The target is a transcriptional regulator of the HxlR family from Gammaproteobacteria. Its binding site combines helices rich in basic and polar side chains with neighbouring strands and a largely nonpolar loop.

Target sequence: MAKSQCSLIKNNLEKNSVHTCNAQLTSPIVAAVNMLSGKWKVVILYQLRHKTLRFGELKSVIPNISQKTLTQQLRALEENKLVTRHVYAEIPPRVEYSLTPLADKLSPTLDLLCDWGKLI

The starting design is a helical minibinder of 89 residues: HYYYYRYLFYSYYEYFKEAIRNGNEEDAYDFIESGRVFVEMIAEENGDDEKAEERGDEIEDLMIDILDAARQGEDYDFYEEKVDRFLSQ

Computed backbone of the complex, before any changes:
């Protein structure tokens, strides 16, 4: 399997322009896992699919997340350019969160992950 | 500057207390976030960018302590006194 199957797989991937190659130093799947690691990031992104939520709304739809944890997770997601924080100059300021365009491309994948979760 | 910012923060704080009194937890969480963001913005306007996150974390902690005390039917005057001192800095 190793030699001939590996060679065949490489040739087919290059022909079809599909470049998910495990021979790369940093594979795309590893990069994605690193961006989404931890208990809460995927859940937060899932709740923000196709909508903009206030902090309190987001906290209310994620059971058992603390205020401080949600603050920390949103900071990390914003720093990684997966979430945008919208601050509206009101009194008090209204603060809302939404997915960036980059994270929005993940929405169908999150739906499939949810479907898989229903099987376990 | 401090007196104006204190007046603005106390208008937020009244919304937060109203949310607590009405049992509206979603709004209470929202007002904690709004207060945190307000304090960070003021620190940045005053040229204290390096301290903005720390000050936001500090007011968030105090408001969380108040919310927790209120949920348990406990007096939170102690934490409100800390808010007053925090805003004087």
């Amino acid at each position: 399997m190793a030699k001939s199957q590996c060679s065949l797989i490489k040739n087919n991937l290059e022909k079809n322009s599909v470049h998910t190659c495990n021979a790369q130093l940093t594979s795309p799947i590893v990069a994605a896992v690193n961006m989404l690691s931890g208990k809460w990031k995927v859940v937060i992104l899932y709740q923000l699919r196709h909508k903009t939520l206030r902090f309190g709304e987001l906290k209310s739809v994620i059971p058992n997340i603390s205020q401080k944890t949600l603050t920390q997770q949103l900071r990390a997601l914003e720093e990684n350019k997966l979430v945008t924080r919208h601050v509206y100059a009101e009194i008090p300021p209204r603060v809302e969160y939404s997915l960036t365009p980059l994270a929005d491309k993940l929405s169908p994948t999150l739906d499939l992950l949810c479907d898989w979760g229903k099987l376990i | 500057h401090y007196y104006y910012y204190r007046y603005l923060f106390y208008s937020y704080y009244e919304y937060f207390k109203e949310a607590i009194r009405n049992g509206n937890e979603e709004d209470a969480y929202d007002f904690i976030e709004s207060g945190r963001v307000f304090v960070e913005m003021i620190a940045e306007e005053n040229g204290d960018d390096e301290k903005a996150e720390e000050r936001g974390d500090e007011i968030e902690d105090l408001m969380i302590d108040i919310l927790d005390a209120a949920r348990q039917g406990e007096d939170y005057d102690f934490y409100e006194e800390k808010v007053d001192r925090f805003l004087s800095q």

All structures and outcomes here come from computation, and none has been measured in an experiment.

At the start, the binder's first helix rests against the target loop at Pro92 and Pro93. Its second helix crosses the centre of the site, meeting target Arg54, Phe55, Val95 and Tyr97, while its third faces target Gln67, Lys68, Thr71 and Arg75.

What do Glu26→Gln and Asp30→Trp do in the binder's second helix? Predicted affinity decreases sharply. Both original residues form salt bridges with target Arg54, and Asp30 also hydrogen-bonds to the backbone of target Phe55 and Gly56. Gln26 makes no lasting contact, Trp30 merely leans on the arginine, and the binder shifts. A bulky ring probably cannot replace that close polar fit.

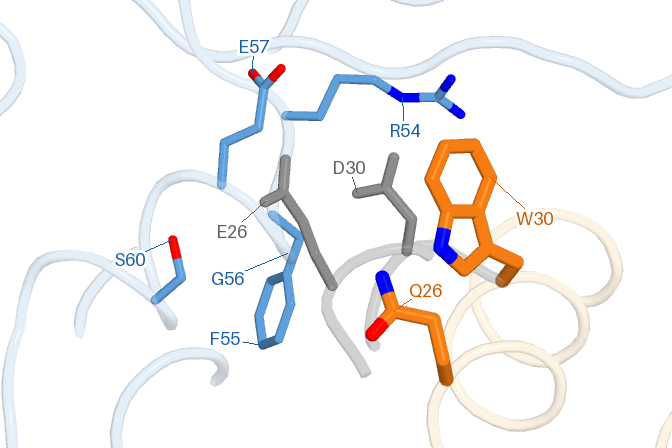
Asp30→Trp and Glu26→Gln near target Arg54, Phe55 and Gly56, with old side chains in gray, new ones in orange and target residues in blue. Only one of the repeated predictions is pictured each time, with dashes for its possible hydrogen bonds; the text counts only contacts that most of the models share.

How does the starting design respond to Ile32→Phe and Val37→Leu, also in the second helix? The pair is predicted to destabilize the complex greatly. Ile32 originally touches target Gln67, and Val37 sits against target Val87 and Val95. The enlarged side chains may crowd these spots, but the candidate cannot be placed reliably, so there are no new contacts to check.

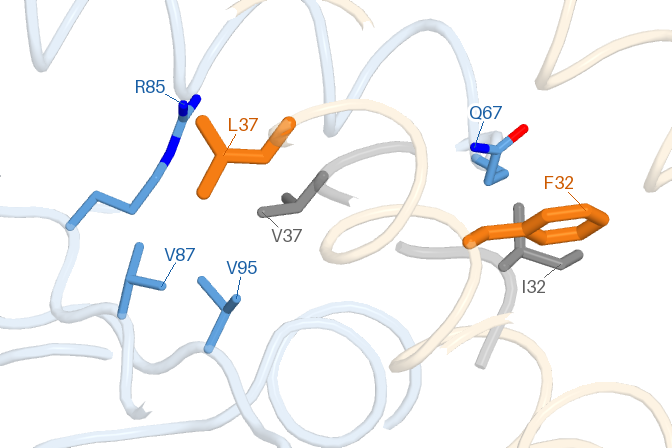
Val37→Leu and Ile32→Phe beside target Gln67, Arg85, Val87 and Val95.

What follows from Glu53→His, Asp68→Asn and Ala70→Gly in the binder's third helix? Predicted affinity increases, and all three edits enter the best design so far. His53 stays against target Arg75 without the glutamate's salt bridge, while binder positions 68 and 70 have no stable target contact before or after. The contacts do not explain the gain.

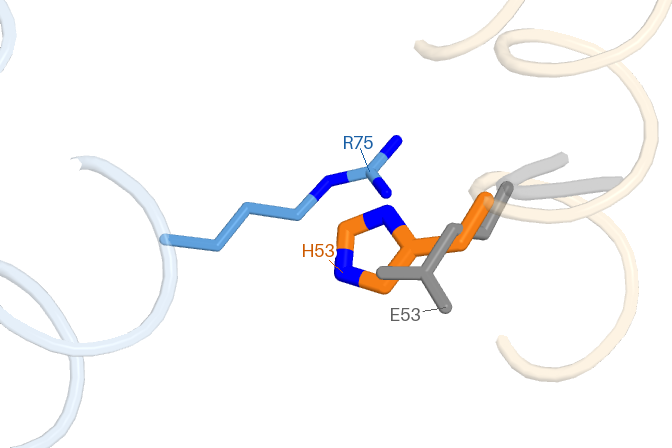
Glu53→His next to target Arg75.

Where do Ser34→Ile in the second helix and Asp57→Trp in the third lead? They bring a large decrease in predicted affinity. Ile34 touches target Pro92 but lacks the hydroxyl with which serine can bond to the backbone of target Pro93. Trp57 lies against target Arg75 and Glu79, giving up a salt bridge to the arginine. The binder moves, suggesting that the lost polar links help position it.

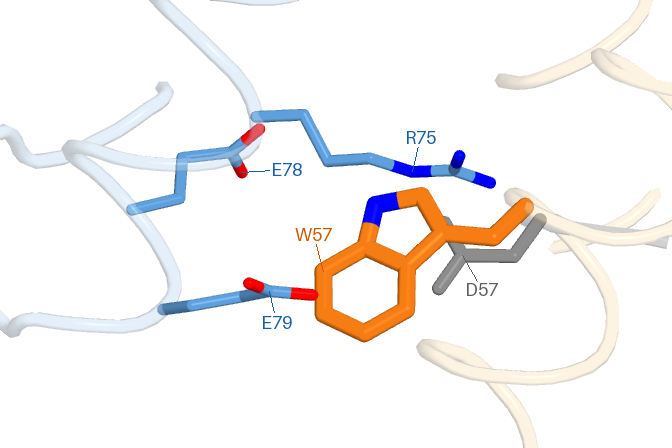
Asp57→Trp near target Arg75, Glu78 and Glu79, with the earlier binder superimposed on the candidate's pose.

What happens with Glu33→Leu and Glu40→Asp in the second helix? The complex is predicted to be much less stable. Glu33 normally lies against target Phe55 and Val95 and hydrogen-bonds to target Tyr97, while Glu40 pairs with target Arg75 and Arg85. Leucine cannot make that hydrogen bond and aspartate has less reach, though the candidate's placement is too uncertain to confirm either explanation.

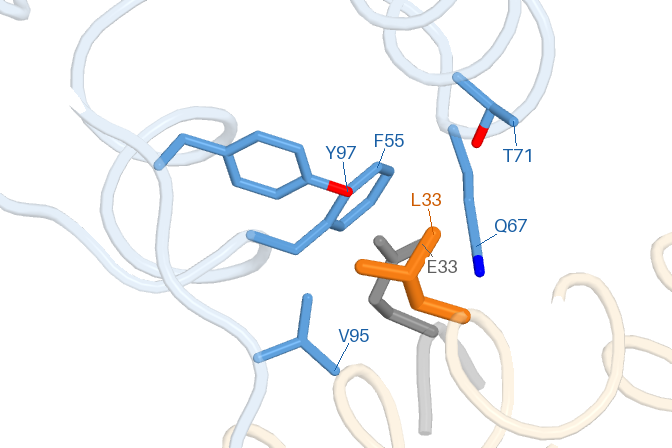
Glu33→Leu among target Phe55, Val95 and Tyr97.

And if Glu33→Leu comes with Arg36→Ala and Val37→Phe? Again predicted affinity decreases steeply, and no dependable binding arrangement emerges. Besides losing the partner for target Tyr97, the binder gives up the arginine touching target Thr71 and puts a large ring where valine meets the target strands. Any of these could contribute.

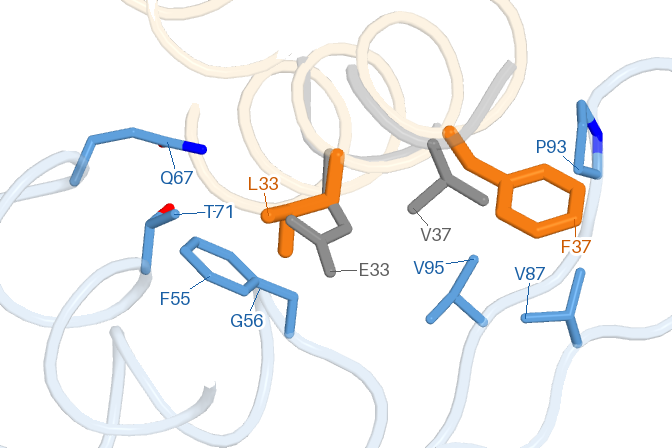
Glu33→Leu and Val37→Phe, superimposed on the earlier design's pose, near target Phe55, Val87 and Val95.

How does the binder fare with Tyr15→Leu in its first helix and Glu33→Gln in its second? These edits are predicted to destabilize the complex strongly. Leu15 only grazes target Pro92, where the tyrosine ring sits closely. Gln33 keeps the glutamate's contacts, including the bond to target Tyr97, but binder Glu40 loses its salt bridge to target Arg75. Reduced loop contact or the loss of negative charge at this basic site may be responsible.

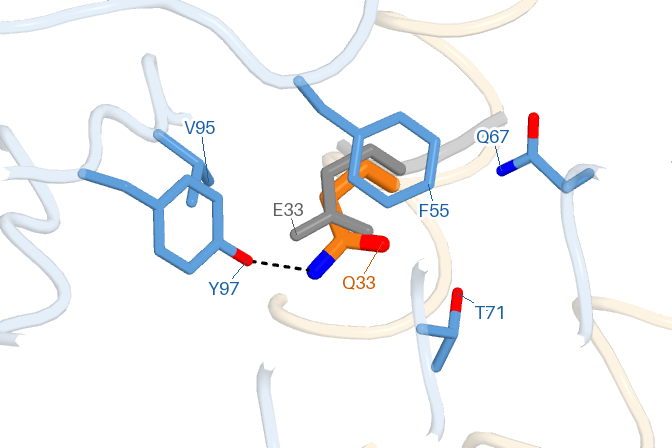
Glu33→Gln with target Phe55, Val95 and Tyr97.

What is the effect of the binder edits Arg36→Thr and His53→Asp? Predicted affinity decreases by a wide margin. Threonine removes a positive charge from near target Arg75 and Arg85, but also abandons the contact with target Thr71. Both new residues only brush target Arg75, which His53 contacts firmly. The lost packing seems to outweigh any relief from repulsion.

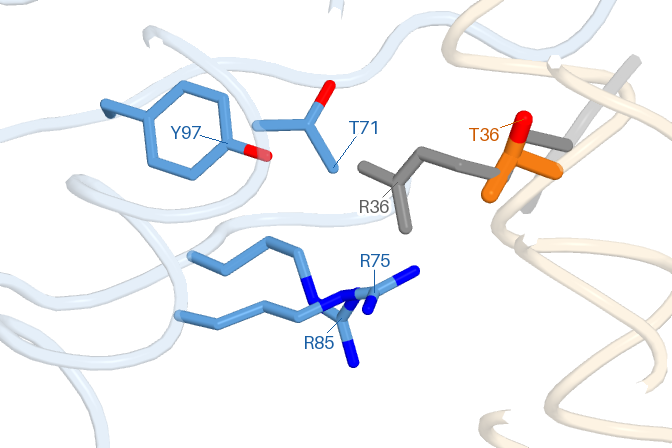
Arg36→Thr near target Thr71, Arg75 and Arg85.

What comes of Asp57→Gln and Asp61→Lys in the third helix? The result is a far less stable predicted complex. Asp57 forms a salt bridge with target Arg75, as Asp61 does with target Lys68, and neither replacement keeps a steady contact. Neutralizing one acid and reversing the other's charge probably spoils the match to this positive target helix.

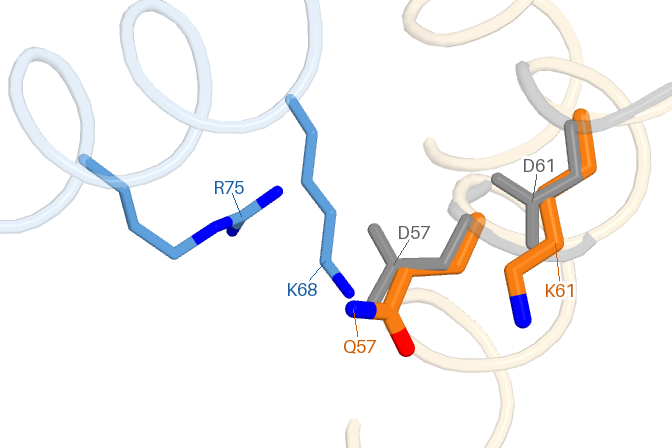
Asp57→Gln and Asp61→Lys opposite target Lys68 and Arg75.

How do Glu26→Val and Glu33→Asp in the second helix compare with the best design so far? They are predicted to stabilize the complex, and both are carried forward. Val26 still touches target Gly56 and Glu57, giving up a salt bridge to target Arg54 but no longer placing one acid beside another. Asp33 keeps the contact with target Phe55 and the hydrogen bond to target Tyr97, and now rests against that tyrosine instead of target Val95. Less repulsion, a snugger acid, or both could explain the gain.

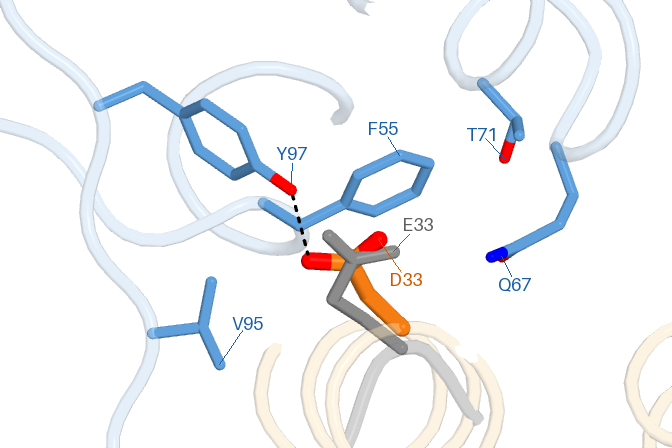
Glu33→Asp beside target Phe55, Val95 and Tyr97.

What if the binder now takes Glu40→Asp and His53→Gln? Predicted affinity decreases. Asp40 loses the salt bridges to target Arg75 and Arg85, presumably because it is one carbon shorter. Gln53 remains against target Arg75 but lacks the backbone hydrogen bond seen with His53 in the best design so far.

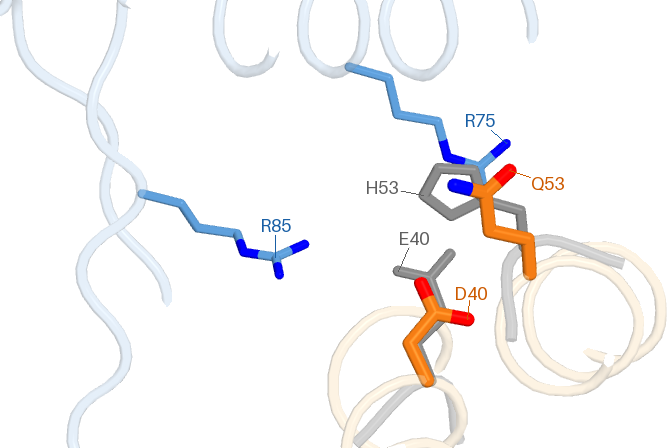
Glu40→Asp and His53→Gln with target Arg75 and Arg85.

How does a candidate with Asp30→Leu and Asp57→Glu perform? Its predicted affinity decreases greatly. Leu30 loses all of aspartate's contacts with target Arg54 and the backbone of target Phe55, as might be expected of a nonpolar group at a polar spot. Glu57 still touches target Arg75, but with a backbone hydrogen bond in place of the salt bridge, and the binder settles in a different position.

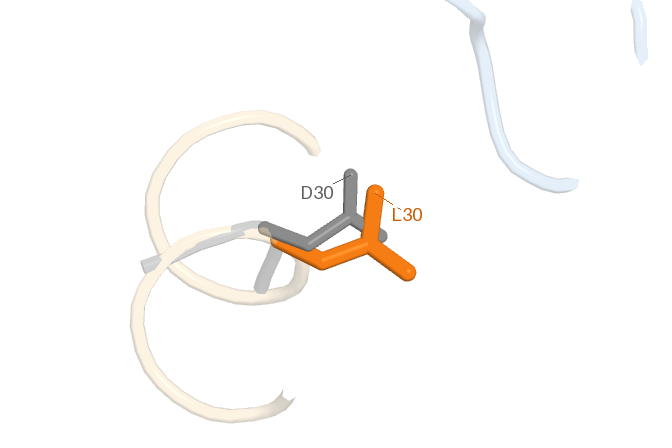
Asp30→Leu, with the earlier binder superimposed on the candidate's pose and no target residue near enough to draw.

What do Arg36→Phe and Glu40→Gln bring to the second helix? They are predicted to destabilize the complex markedly. Phe36 preserves the contact with target Thr71, but neutral Gln40 scarcely reaches the glutamate's partners, target Arg75 and Arg85. Binder Asp57 also loses its salt bridge, so weakened charge pairing around these arginines is a likely cause.

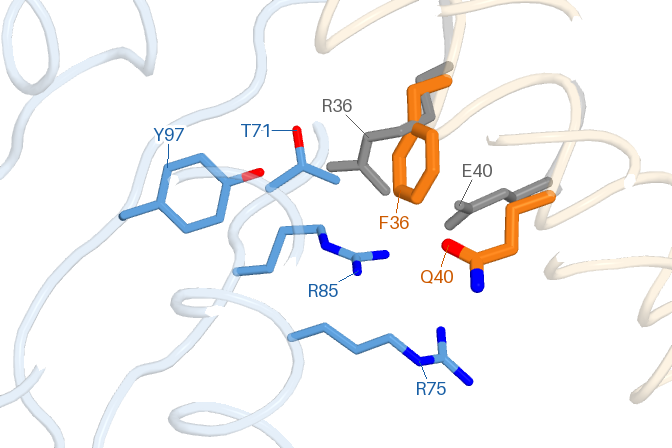
Arg36→Phe and Glu40→Gln near target Thr71, Arg75 and Arg85.

What results from Tyr12→Asn in the first helix and Asp30→Asn in the second? Predicted affinity increases, making this candidate the best design so far. Asn30 stays against target Arg54 without a salt bridge and hydrogen-bonds to the target backbone at Gly56 as well as Phe55. Asn12 touches target Pro93 where tyrosine touched Pro92. Nearby, binder Tyr4 and Leu8 now reach target Ala89, and binder Tyr7 meets target Ile91. Both the backbone bonding and the broader loop contact may help.

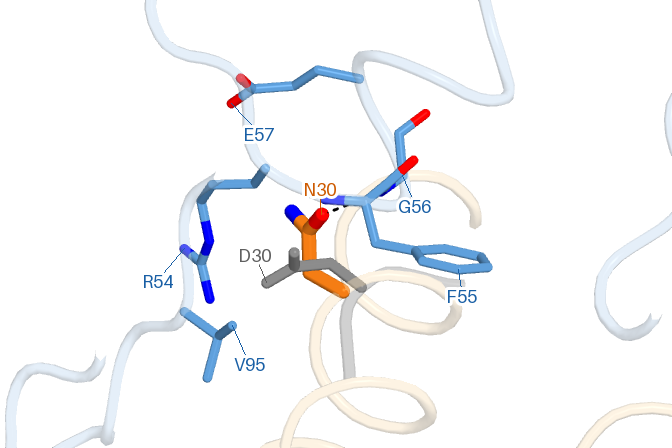
Asp30→Asn beside target Arg54, Phe55 and Gly56.

How do Asn30→Asp, Phe31→Gln and Val37→Asp in the second helix play out? Predicted affinity shows a large decrease. Asp30 regains its salt bridge to target Arg54 and Asp37 forms one with target Arg85. However, the bond to target Gly56 disappears, Gln31 lets go of target Pro92, and position 37 no longer touches target Val95. The added charge pairs apparently cannot make up for these losses.

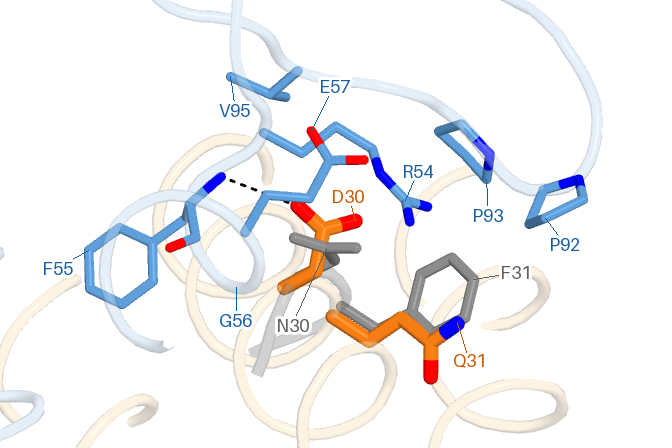
Asn30→Asp and Phe31→Gln near target Arg54, Gly56 and Pro92.

What about Tyr15→Asp in the first helix with His53→Tyr in the third? Predicted affinity is essentially unchanged, and neither edit is kept. Asp15 gives up most of the tyrosine's contact with target Ile91 and Pro92, although binder Leu8 touches more of that loop. Tyr53 retains histidine's contacts with target Arg75 and adds a hydrogen bond to target Glu79. Gains and losses may cancel.

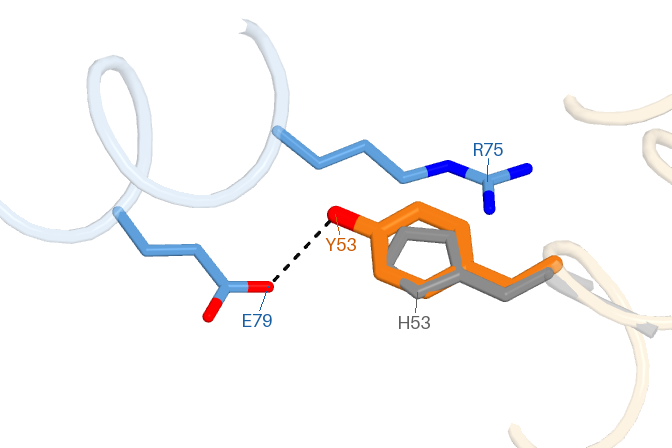
His53→Tyr with target Arg75 and Glu79.

How does the binder respond to Asp33→Val and Ile64→Leu? The pair is predicted to destabilize the complex severely. In the third helix, Leu64 touches target Gln67 just as isoleucine does. Val33 lies against target Phe55 and Val95 but cannot hydrogen-bond to target Tyr97, which makes it the likelier cause.

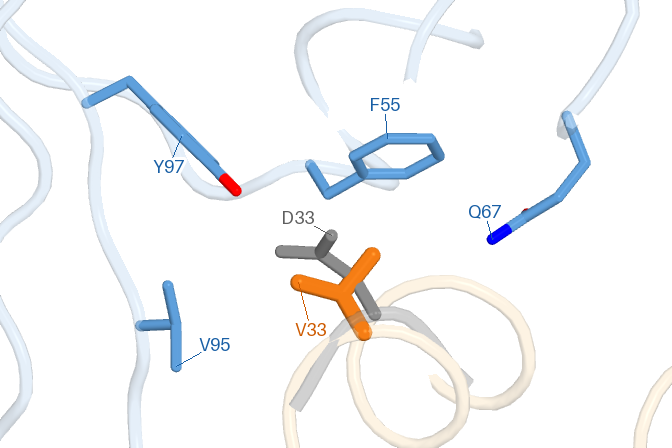
Asp33→Val among target Phe55, Val95 and Tyr97.

What changes with Tyr7→Phe and Leu8→Phe in the first helix and Tyr29→Phe in the second? Predicted affinity holds about level, so the best design so far stays as it is. Phe7 and Phe29 keep their respective contacts with target Ile91 and Lys59, suggesting that the hydroxyls matter little. Phe8 adds target Glu90 to leucine's contacts with target Ala89 and Pro93, without evident benefit.

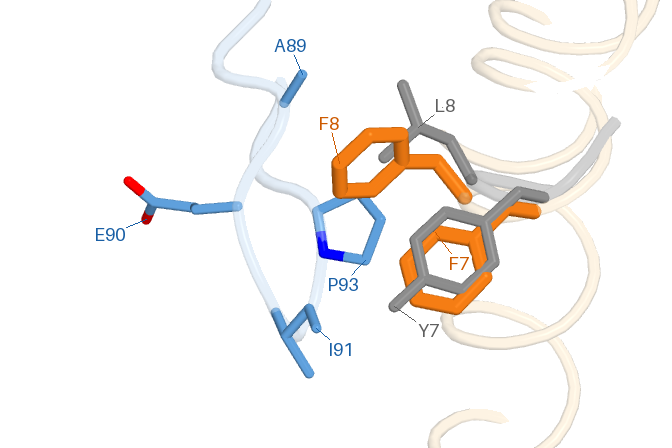
Leu8→Phe and Tyr7→Phe along target Ala89, Glu90, Ile91 and Pro93.

The best design overall carries Tyr12→Asn, Glu26→Val, Asp30→Asn, Glu33→Asp, Glu53→His, Asp68→Asn and Ala70→Gly. Its predicted affinity is far higher than that of the starting design, and its interface is modelled with confidence.

Final sequence: HYYYYRYLFYSNYEYFKEAIRNGNEVDAYNFIDSGRVFVEMIAEENGDDEKAHERGDEIEDLMIDILNAGRQGEDYDFYEEKVDRFLSQ

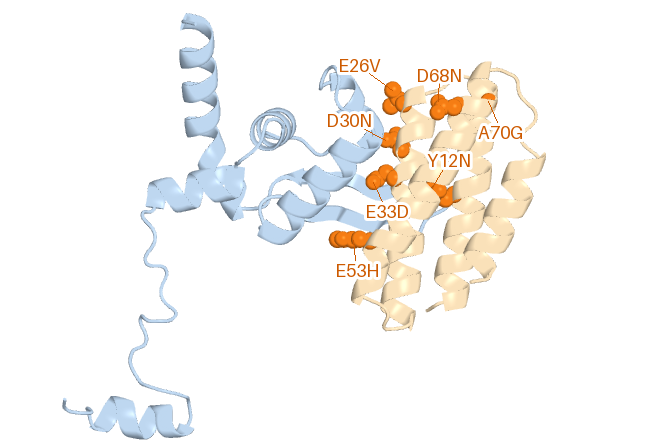
The whole final complex, with the target in pale blue, the binder in pale orange and side chains that differ from the start as orange spheres.

Because the edits come in groups, the preferences of individual positions remain inferences. In the binder's second helix, the predictions favor compact polar residues at the centre: asparagine at position 30, bonding to the backbone of target Phe55 and Gly56, and an acid at 33, aspartate in the best design, bonding to target Tyr97. Around them they favor nonpolar contacts, with valine at 26 beside target Glu57, phenylalanine at 31 on target Pro92 and valine at 37 against the target strands. The first helix adds broad contact with the target loop through aromatic and aliphatic side chains, alongside a small asparagine at 12.

Facing target Arg75 and Lys68, the predictions favor acids of suitable length: glutamate at binder position 40 and aspartates at 57 and 61. They also favor a ring such as histidine at 53 and keeping arginine at 36 against target Thr71. They disfavor hydrophobic residues at 30, uncharged ones at 33, extra bulk at 32, 34 or 37, removal of the acids at 40, 57 and 61, and salt bridges gained at the cost of nonpolar contact.